A glycine near the end of the target chain is the landmark of this site: with no side chain in the way, its backbone lies open to hydrogen bonding amid methionine, leucine and proline. The target is an ester cyclase from Actinomycetes, and the binder is a nanobody. All structures and binding effects described here are computed, and none has been measured.

Target sequence: MEDDRRGRRSGRALPRAGADWCGGAQALKHIWAMLLRAFPDIHVTVEDVIAEGDKVVCRNTVTGTHQGEYMGLPPTGKSITYSEIFIVRFADGRFAEIWGVVDVASQMRQLGMLPA

Starting nanobody: QVQLVESGGGLVQAGGSLRLSCAASGSNIRVPVMGWYRQAPGKQREVVATSPAGGEPYYADSVKGRFTISRDNDKNTVDLQMNNLKPEDTADYYCRAVALYRDGSLDDYWGQGTQVTVSS

Co-folded model of the target and the binder:
């Protein structure tokens, strides 16, 4: 899962500049490991898929139950639902770049991590 | 960037009370989660209580009913009122804050610790 661009170290992923996803893939794996630990039942529903040229856009709904520690918050048992959109560019039949927006504010508010 | 200032530890007899305080300082930050952890000699650090900015606090089973965490979102302070203290509450107590910056990054901060000793 792609959150905002945290953890991007060596590889650089910029639109139109060509991105090295080797570093980005490792960051995504770390993010998914954290998410799976906090939300073992995490589920992504693909709501829309749009393809144009070398790009695919997915609009997703993510659900899960807070059953492990997440960002310092012990499990609350709360169910969360939030949206995300990712754009994936392919080159030579392989993933080349990914951009995304994840509604992290909604996720955090549902967990009580943001003031009302 | 964030500094945690802890206070309120000390020596107290069993059955007594102490209040720990922690302030998180820094500009342009929110603090989604603040909490108290403790580490007794020879044991691993464990959560005592956690206060999310807008939700229900969490308490370890061993302190429920005796400890109360409270938080001031405007000052980014978190207090732990510890009542009916027992010798097994003896530990170093650490404040933890998870800070959220305007660019969306999250950083995890720990205080230096304050000693609580409960004598029988």
């Amino acid at each position: 899962m792609e959150d905002d661009r945290r953890g991007r170290r060596s590889g650089r992923a910029l639109p139109r500049a060509g991105a090295d996803w080797c570093g980005g893939a490792q960051a995504l794996k770390h993010i998914w490991a954290m998410l799976l630990r906090a939300f073992p039942d995490i589920h992504v529903t693909v709501e829309d898929v749009i393809a144009e040229g070398d790009k695919v856009v997915c609009r997703n709904t993510v659900t899960g139950t807070h059953q492990g520690e997440y960002m310092g918050l012990p499990p609350t048992g709360k169910s969360i639902t939030y949206s995300e959109i990712f754009i994936v560019r392919f080159a030579d039949g392989r993933f080349a770049e990914i951009w995304g927006v994840v509604d992290v504010a909604s996720q955090m508010r549902q967990l009580g991590m943001l003031p009302a | 960037q964030v500094q945690l200032v802890e206070s309120g530890g000390g020596l107290v007899q069993a059955g007594g009370s102490l209040r720990l305080s922690c302030a998180a300082s820094g500009s342009n930050i929110r603090v989604p989660v603040m909490g108290w952890y403790r580490q007794a000699p020879g044991k691993q650090r464990e959560v005592v209580a956690t206060s999310p900015a807008g939700g229900e606090p969490y308490y370890a089973d061993s302190v429920k009913g005796r400890f109360t965490i409270s938080r001031d979102n405007d000052k980014n302070t978190v207090d732990l009122q510890m009542n009916n203290l027992k010798p097994e509450d003896t530990a170093d107590y650490y404040c933890r804050a998870v800070a959220l910056y305007r660019d969306g990054s999250l950083d995890d901060y720990w205080g230096q610790g304050t000693q609580v000793t409960v004598s029988s």

Numbering is sequential along each chain, with no antibody scheme applied. In the starting design, A53, G54 and G55 of CDR2 form backbone hydrogen bonds with that glycine, the target's G112. Binder P32 and V33 in CDR1 rest against target M113, while binder T50, P52 and Y58 cover target L73 and P74. From CDR3, R96 forms a salt bridge with target E69, and L100 and L106 meet target M108 and M71, respectively.

The first candidate carries G54->K/L106->Y, which, from what the model says, likely diminishes binding. K54 moves its backbone hydrogen bond from target G112 to M113 and lies against L114 and P115. Y106 keeps target M71 and adds V104, but the pose shifts and binder T50 leaves target P74. Neither mutation can be blamed separately, and both are dropped.

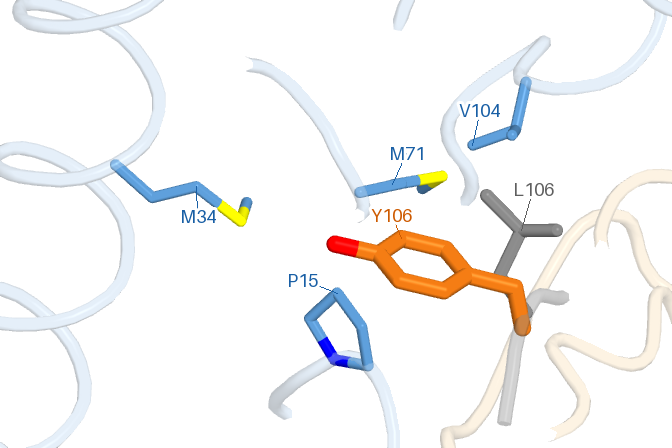
L106->Y beside target P15, M34, M71 and V104, with the old binder laid onto the new pose (old side chain gray, new orange, target blue). The close-ups each come from a single predicted structure, whose polar contacts are dashed; the discussion ignores those that don't recur across predictions.

Against the target, G104->Y/D107->Y makes for a better predicted binder. Neither original residue has a steady partner. In the shifted pose, Y104 meets target A19 and V104, Y107 lies along the target loop at R9, G11, R12 and A13, and binder V98 gains target L14. Aromatic rings suit both exposed backbone and the flat ends of arginines, although this pair alone cannot show which tyrosine matters. Both are carried forward.

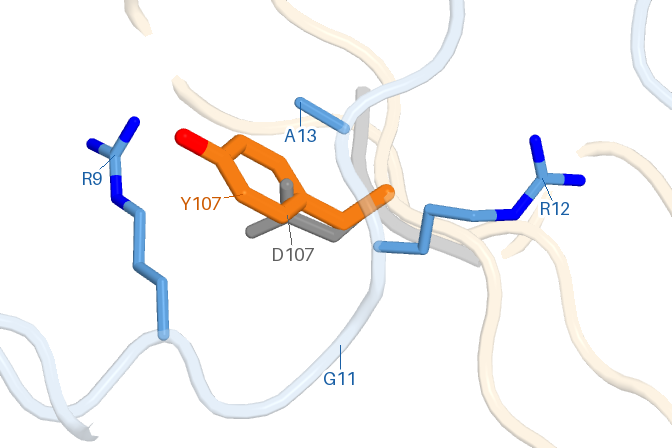
D107->Y with target R9, G11, R12 and A13, the old binder overlaid on the new pose.

The model says Y107->A weakens the interface relative to this new design. Alanine keeps none of the ring's contacts with the arginine-rich target loop, and binder V98 loses target L14. Since alanine also lacks the original aspartate's charge, the tyrosine probably contributes through its own packing.

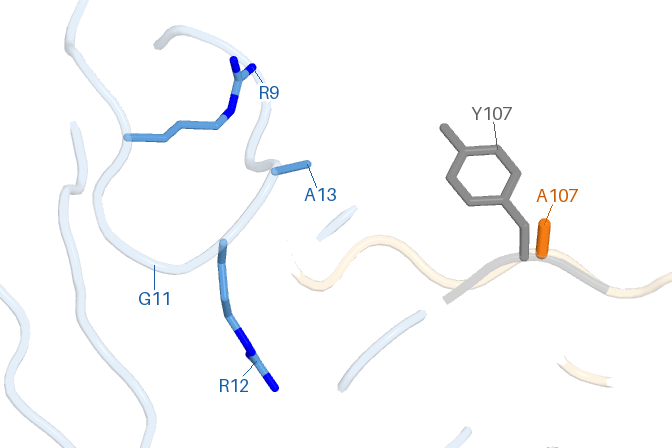
Y107->A beside target R9, G11, R12 and A13.

With V98->N, the binder's predicted affinity falls sharply. Valine rests on target L14, whereas asparagine meets target M71 in a shifted pose, and binder Y101 parts from target R9. A polar amide is plausibly a poor replacement in a small hydrophobic contact.

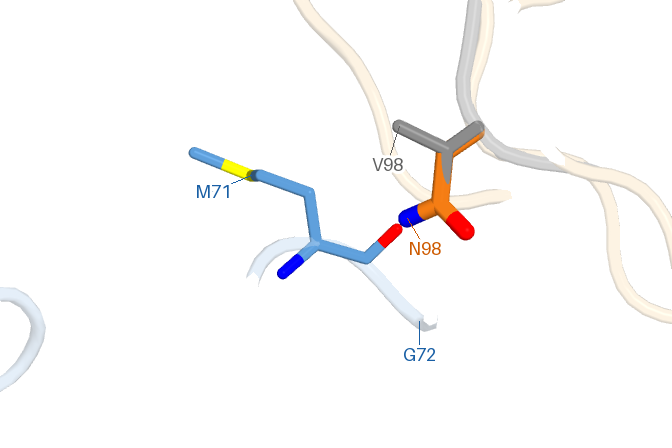
V98->N near target M71 and G72, the old binder overlaid on the new pose.

According to the model, G54->Y likely enhances binding. The tyrosine preserves the backbone hydrogen bond to target G112 and adds packing against G112, L114 and P115, while binder R30 also reaches target L114. Binder G55 gives up its own bond to target G112, but covering this nonpolar patch with a ring appears to outweigh the loss. Y54 joins Y104 and Y107 in the best design so far.

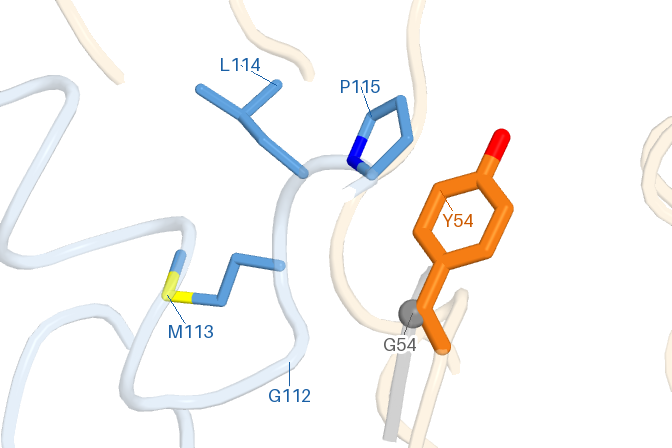
G54->Y beside target G112, M113, L114 and P115.

L106->K makes for a worse binder in the prediction. In the best design so far, L106 touches target R16, M71 and M108 and forms a backbone hydrogen bond with target L14. Lysine retains only M71 as the pose shifts. Its positive charge is probably unwelcome among methionines and beside an arginine.

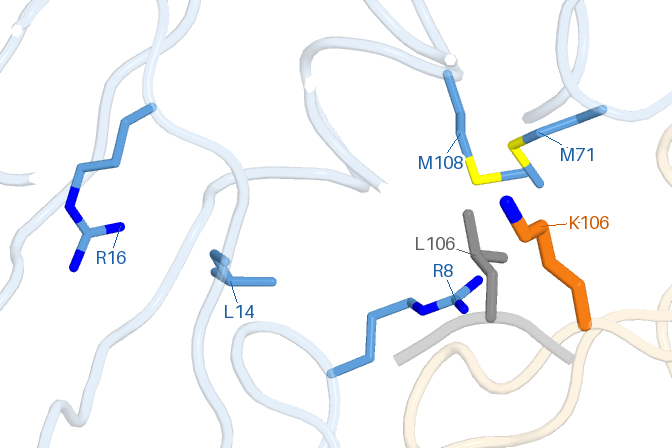
L106->K among target R8, L14, R16, M71 and M108.

The model says Y58->F leaves the interface essentially intact. Either ring sits against target P74, which suggests that the aromatic face makes this contact and the hydroxyl adds little. With no clear gain, the binder keeps Y58.

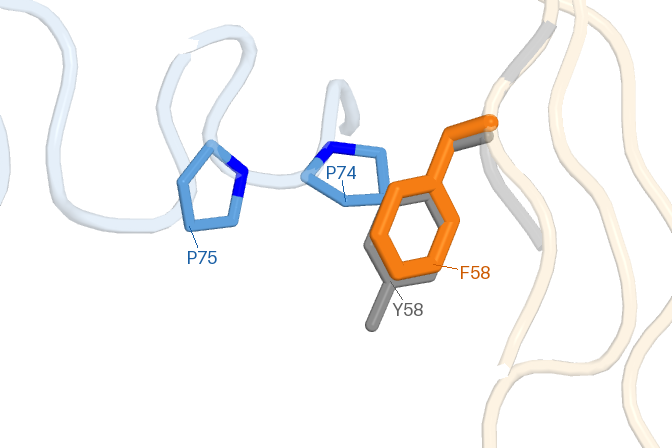
Y58->F beside target P74 and P75.

When the binder is modified through Y104->G, its computed affinity holds about steady. Restoring glycine removes the ring's contacts with target A105 and M108, yet the backbone hydrogen bond to target R16 survives. The ring therefore seems dispensable, pointing to Y107 as the main source of the earlier paired gain. Y104 nevertheless stays, as the reversion brings no improvement.

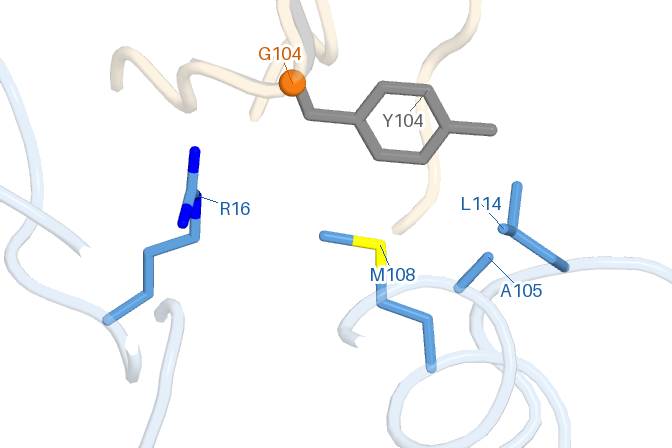
Y104->G with target R16, A105, M108 and L114.

From what the model says, Y107->S likely diminishes binding. Where tyrosine spans target R9, G11, R12 and A13, serine only grazes R8. The pose moves, and binder V98 and Y101 lose target L14 and R9, respectively. A hydroxyl on a short side chain apparently cannot stand in for the ring.

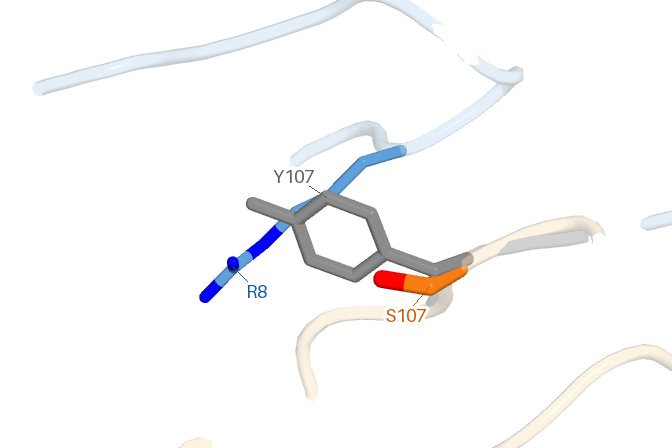
Y107->S near target R8, the old binder overlaid on the new pose.

Against the target, D108->P is expected to make a far worse binder. The aspartate holds target R12 through both a salt bridge and a backbone hydrogen bond, and also lies against target L14. Proline finds no lasting contact in the shifted pose. It has neither a negative charge nor a backbone NH and it constrains the chain, any of which could contribute.

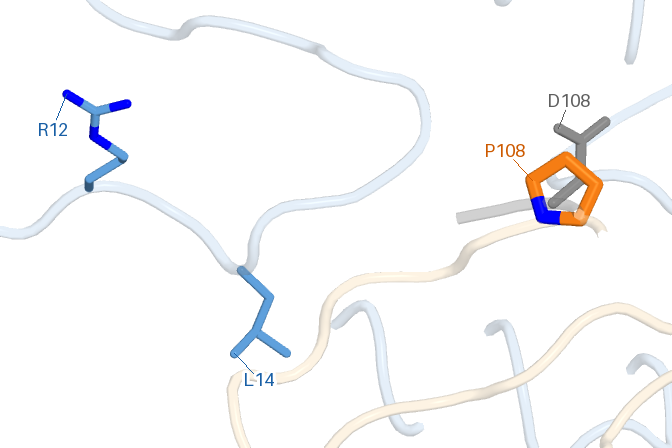
D108->P beside target R12 and L14.

In the model, A53->H/R102->N weakens the interface. H53 touches target M113 and P115 but lacks alanine's backbone hydrogen bond to target G112, and binder Y54 loses its bond to the same glycine. Binder position 102 has no steady contact before or after. The bulkier histidine may be displacing CDR2, though the two mutations are not tested apart.

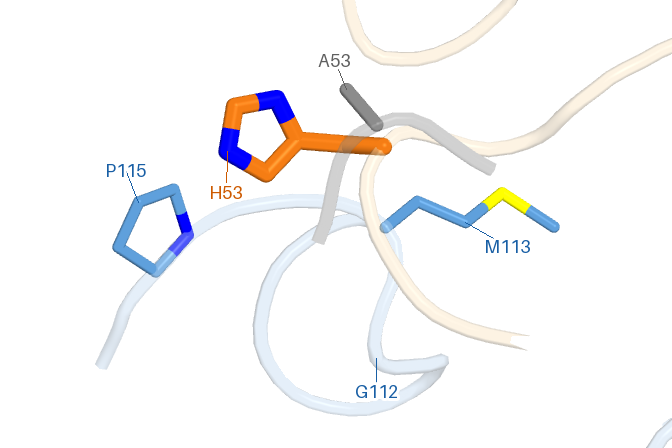
A53->H beside target G112, M113 and P115.

Through Y54->L/L106->W, the binder's predicted affinity falls. L54 keeps the hydrogen bond to target G112 but no longer reaches L114. W106 meets target M34 and M71, giving up leucine's contacts with target R16 and M108 and its backbone bond to L14. Both positions lose something as the pose shifts, so the cost cannot be assigned to either.

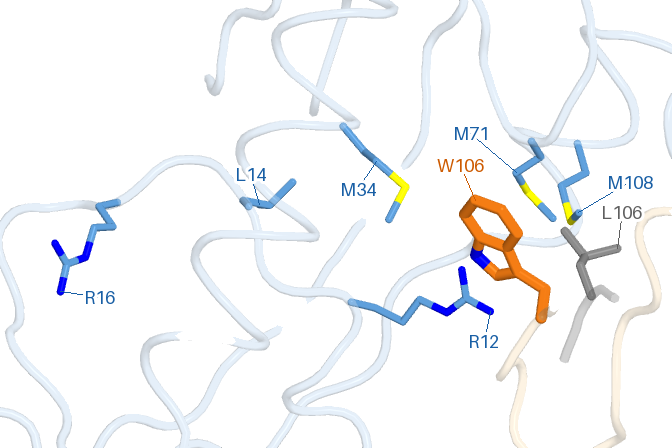
L106->W among target R12, L14, R16, M34, M71 and M108.

By the model's account, Y104->V likely diminishes binding greatly. Valine touches target V101 in place of A105 and M108, and the backbone bond to target R16 disappears. The shift extends to CDR2, where A53 loses its bond to target G112. Since glycine is tolerated here, the missing ring is an unlikely cause; valine's branching next to the backbone may instead disfavor the loop's shape.

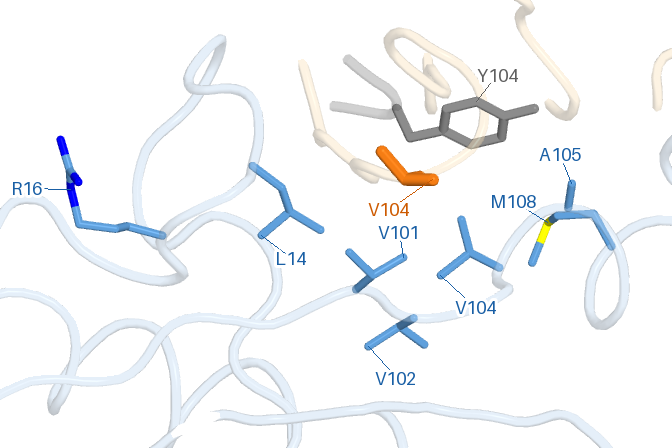
Y104->V near target R16, V101, V104, A105 and M108.

V98->Y makes for a much worse predicted binder. Like asparagine, tyrosine exchanges target L14 for M71, and in the altered pose binder P32 and V33 both leave target M113. With a small polar residue and a large aromatic one both costly, this position seems to need a compact nonpolar side chain.

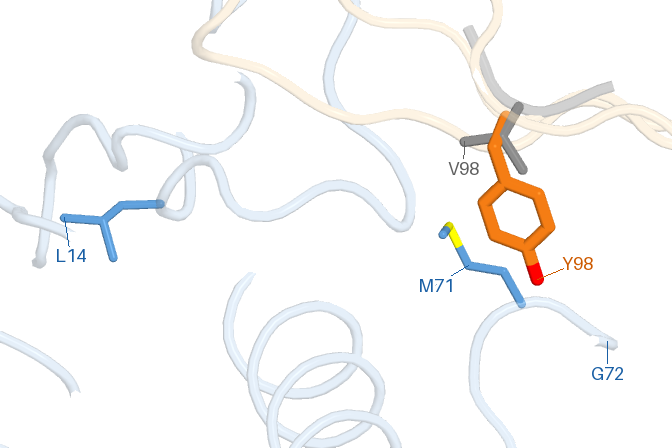
V98->Y beside target L14, M71 and G72.

The model says Y107->N weakens the interface. Asparagine merely brushes target G11 on the loop that tyrosine covers, and binder D103 loses its salt bridge with target R9. As with alanine and serine, binder V98 also loses target L14, suggesting that the ring helps hold this whole target segment against CDR3.

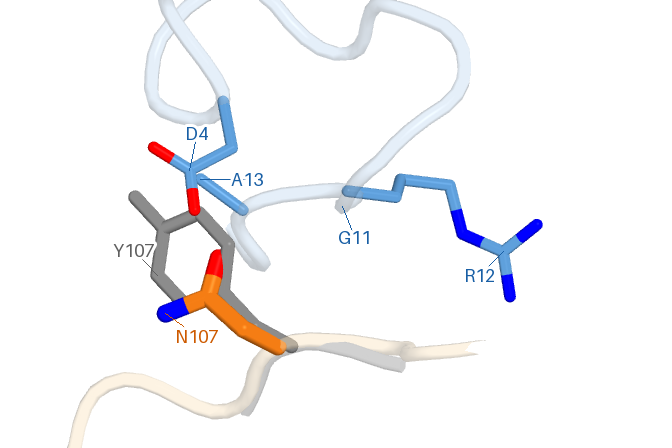
Y107->N with target D4, G11, R12 and A13, the old binder overlaid on the new pose.

When Y54->L is made alone, computed affinity falls steeply. Leucine retains the backbone bond to target G112 and the contact with P115, but loses the ring's packing on G112 and L114. Hydrophobicity thus seems insufficient without a broad, flat shape. The contacts do not explain why this candidate fares worse than the one that also carries L106->W.

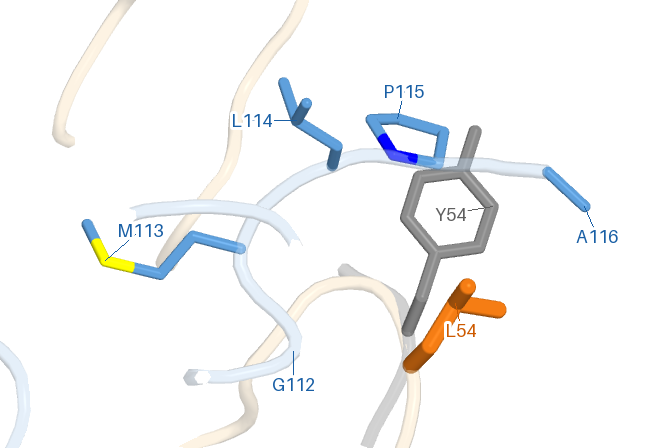
Y54->L beside target G112, M113, L114, P115 and A116.

From what the model says, P32->A/L106->W likely diminishes binding severely. Beforehand, binder P32 rests on target M113 and binder L106 engages target L14, R16, M71 and M108. The candidate cannot be placed reliably on the target, so there are no new contacts to interpret and no way to divide the loss between its mutations.

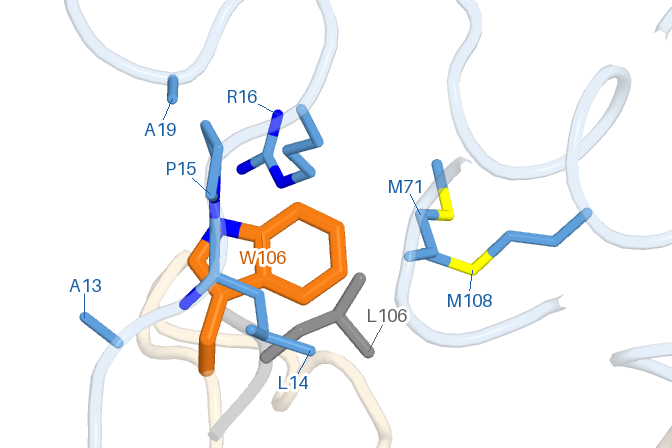
L106->W, overlaid on the earlier design's pose, with target L14, R16, M71 and M108.

Against the target, P32->F is predicted to make a far worse binder. Proline sits on target M113, while the phenylalanine candidate yields no trustworthy pose, leaving the contacts unable to explain the result. Proline's compact, rigid ring may help shape CDR1, a reading also consistent with the alanine candidate.

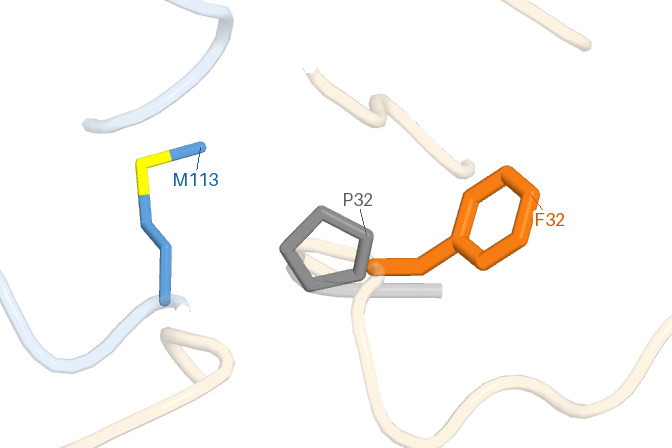
P32->F, overlaid on the earlier design's pose, beside target M113.

The best design overall carries G54->Y/G104->Y/D107->Y. It is predicted to bind far better than the starting nanobody, with moderate confidence in the modelled interface.

Final nanobody: QVQLVESGGGLVQAGGSLRLSCAASGSNIRVPVMGWYRQAPGKQREVVATSPAYGEPYYADSVKGRFTISRDNDKNTVDLQMNNLKPEDTADYYCRAVALYRDYSLYDYWGQGTQVTVSS

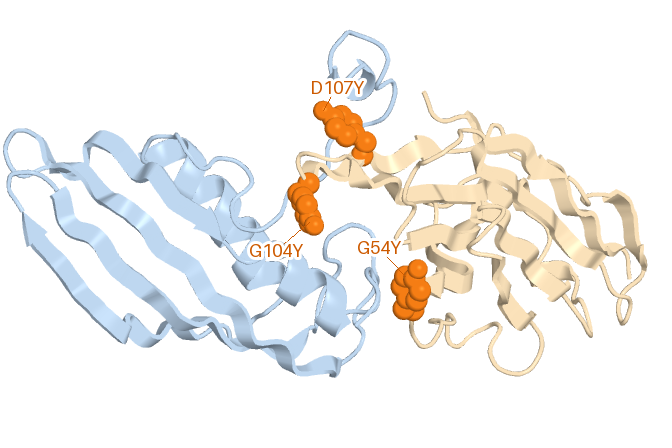
The whole final complex, with the target pale blue, the binder pale orange and the side chains that differ from the start as orange spheres.

The predictions favor a binder that lays an aromatic ring on each of two target surfaces. One is the patch from G112 to P115, where tyrosine at binder position 54 does better than glycine or leucine, and where the backbones of binder A53 and Y54 bond to the glycine. The other is the arginine-rich loop, which favors tyrosine at binder position 107 and an aspartate at 108 to pair with target R12. Between them, the model prefers compact nonpolar residues: binder V98 on target L14, binder L106 against target M71 and M108, and binder P32 on target M113.

There is some freedom at binder position 58, which accepts tyrosine or phenylalanine, and at 104, which accepts tyrosine or glycine. The predictions argue against small side chains at binder position 107, polarity or bulk at 98, lysine at 106, valine at 104, proline at 108 and phenylalanine at 32. Aromatics at 106 and histidine at 53 also look unfavorable, although that evidence comes only from paired mutations.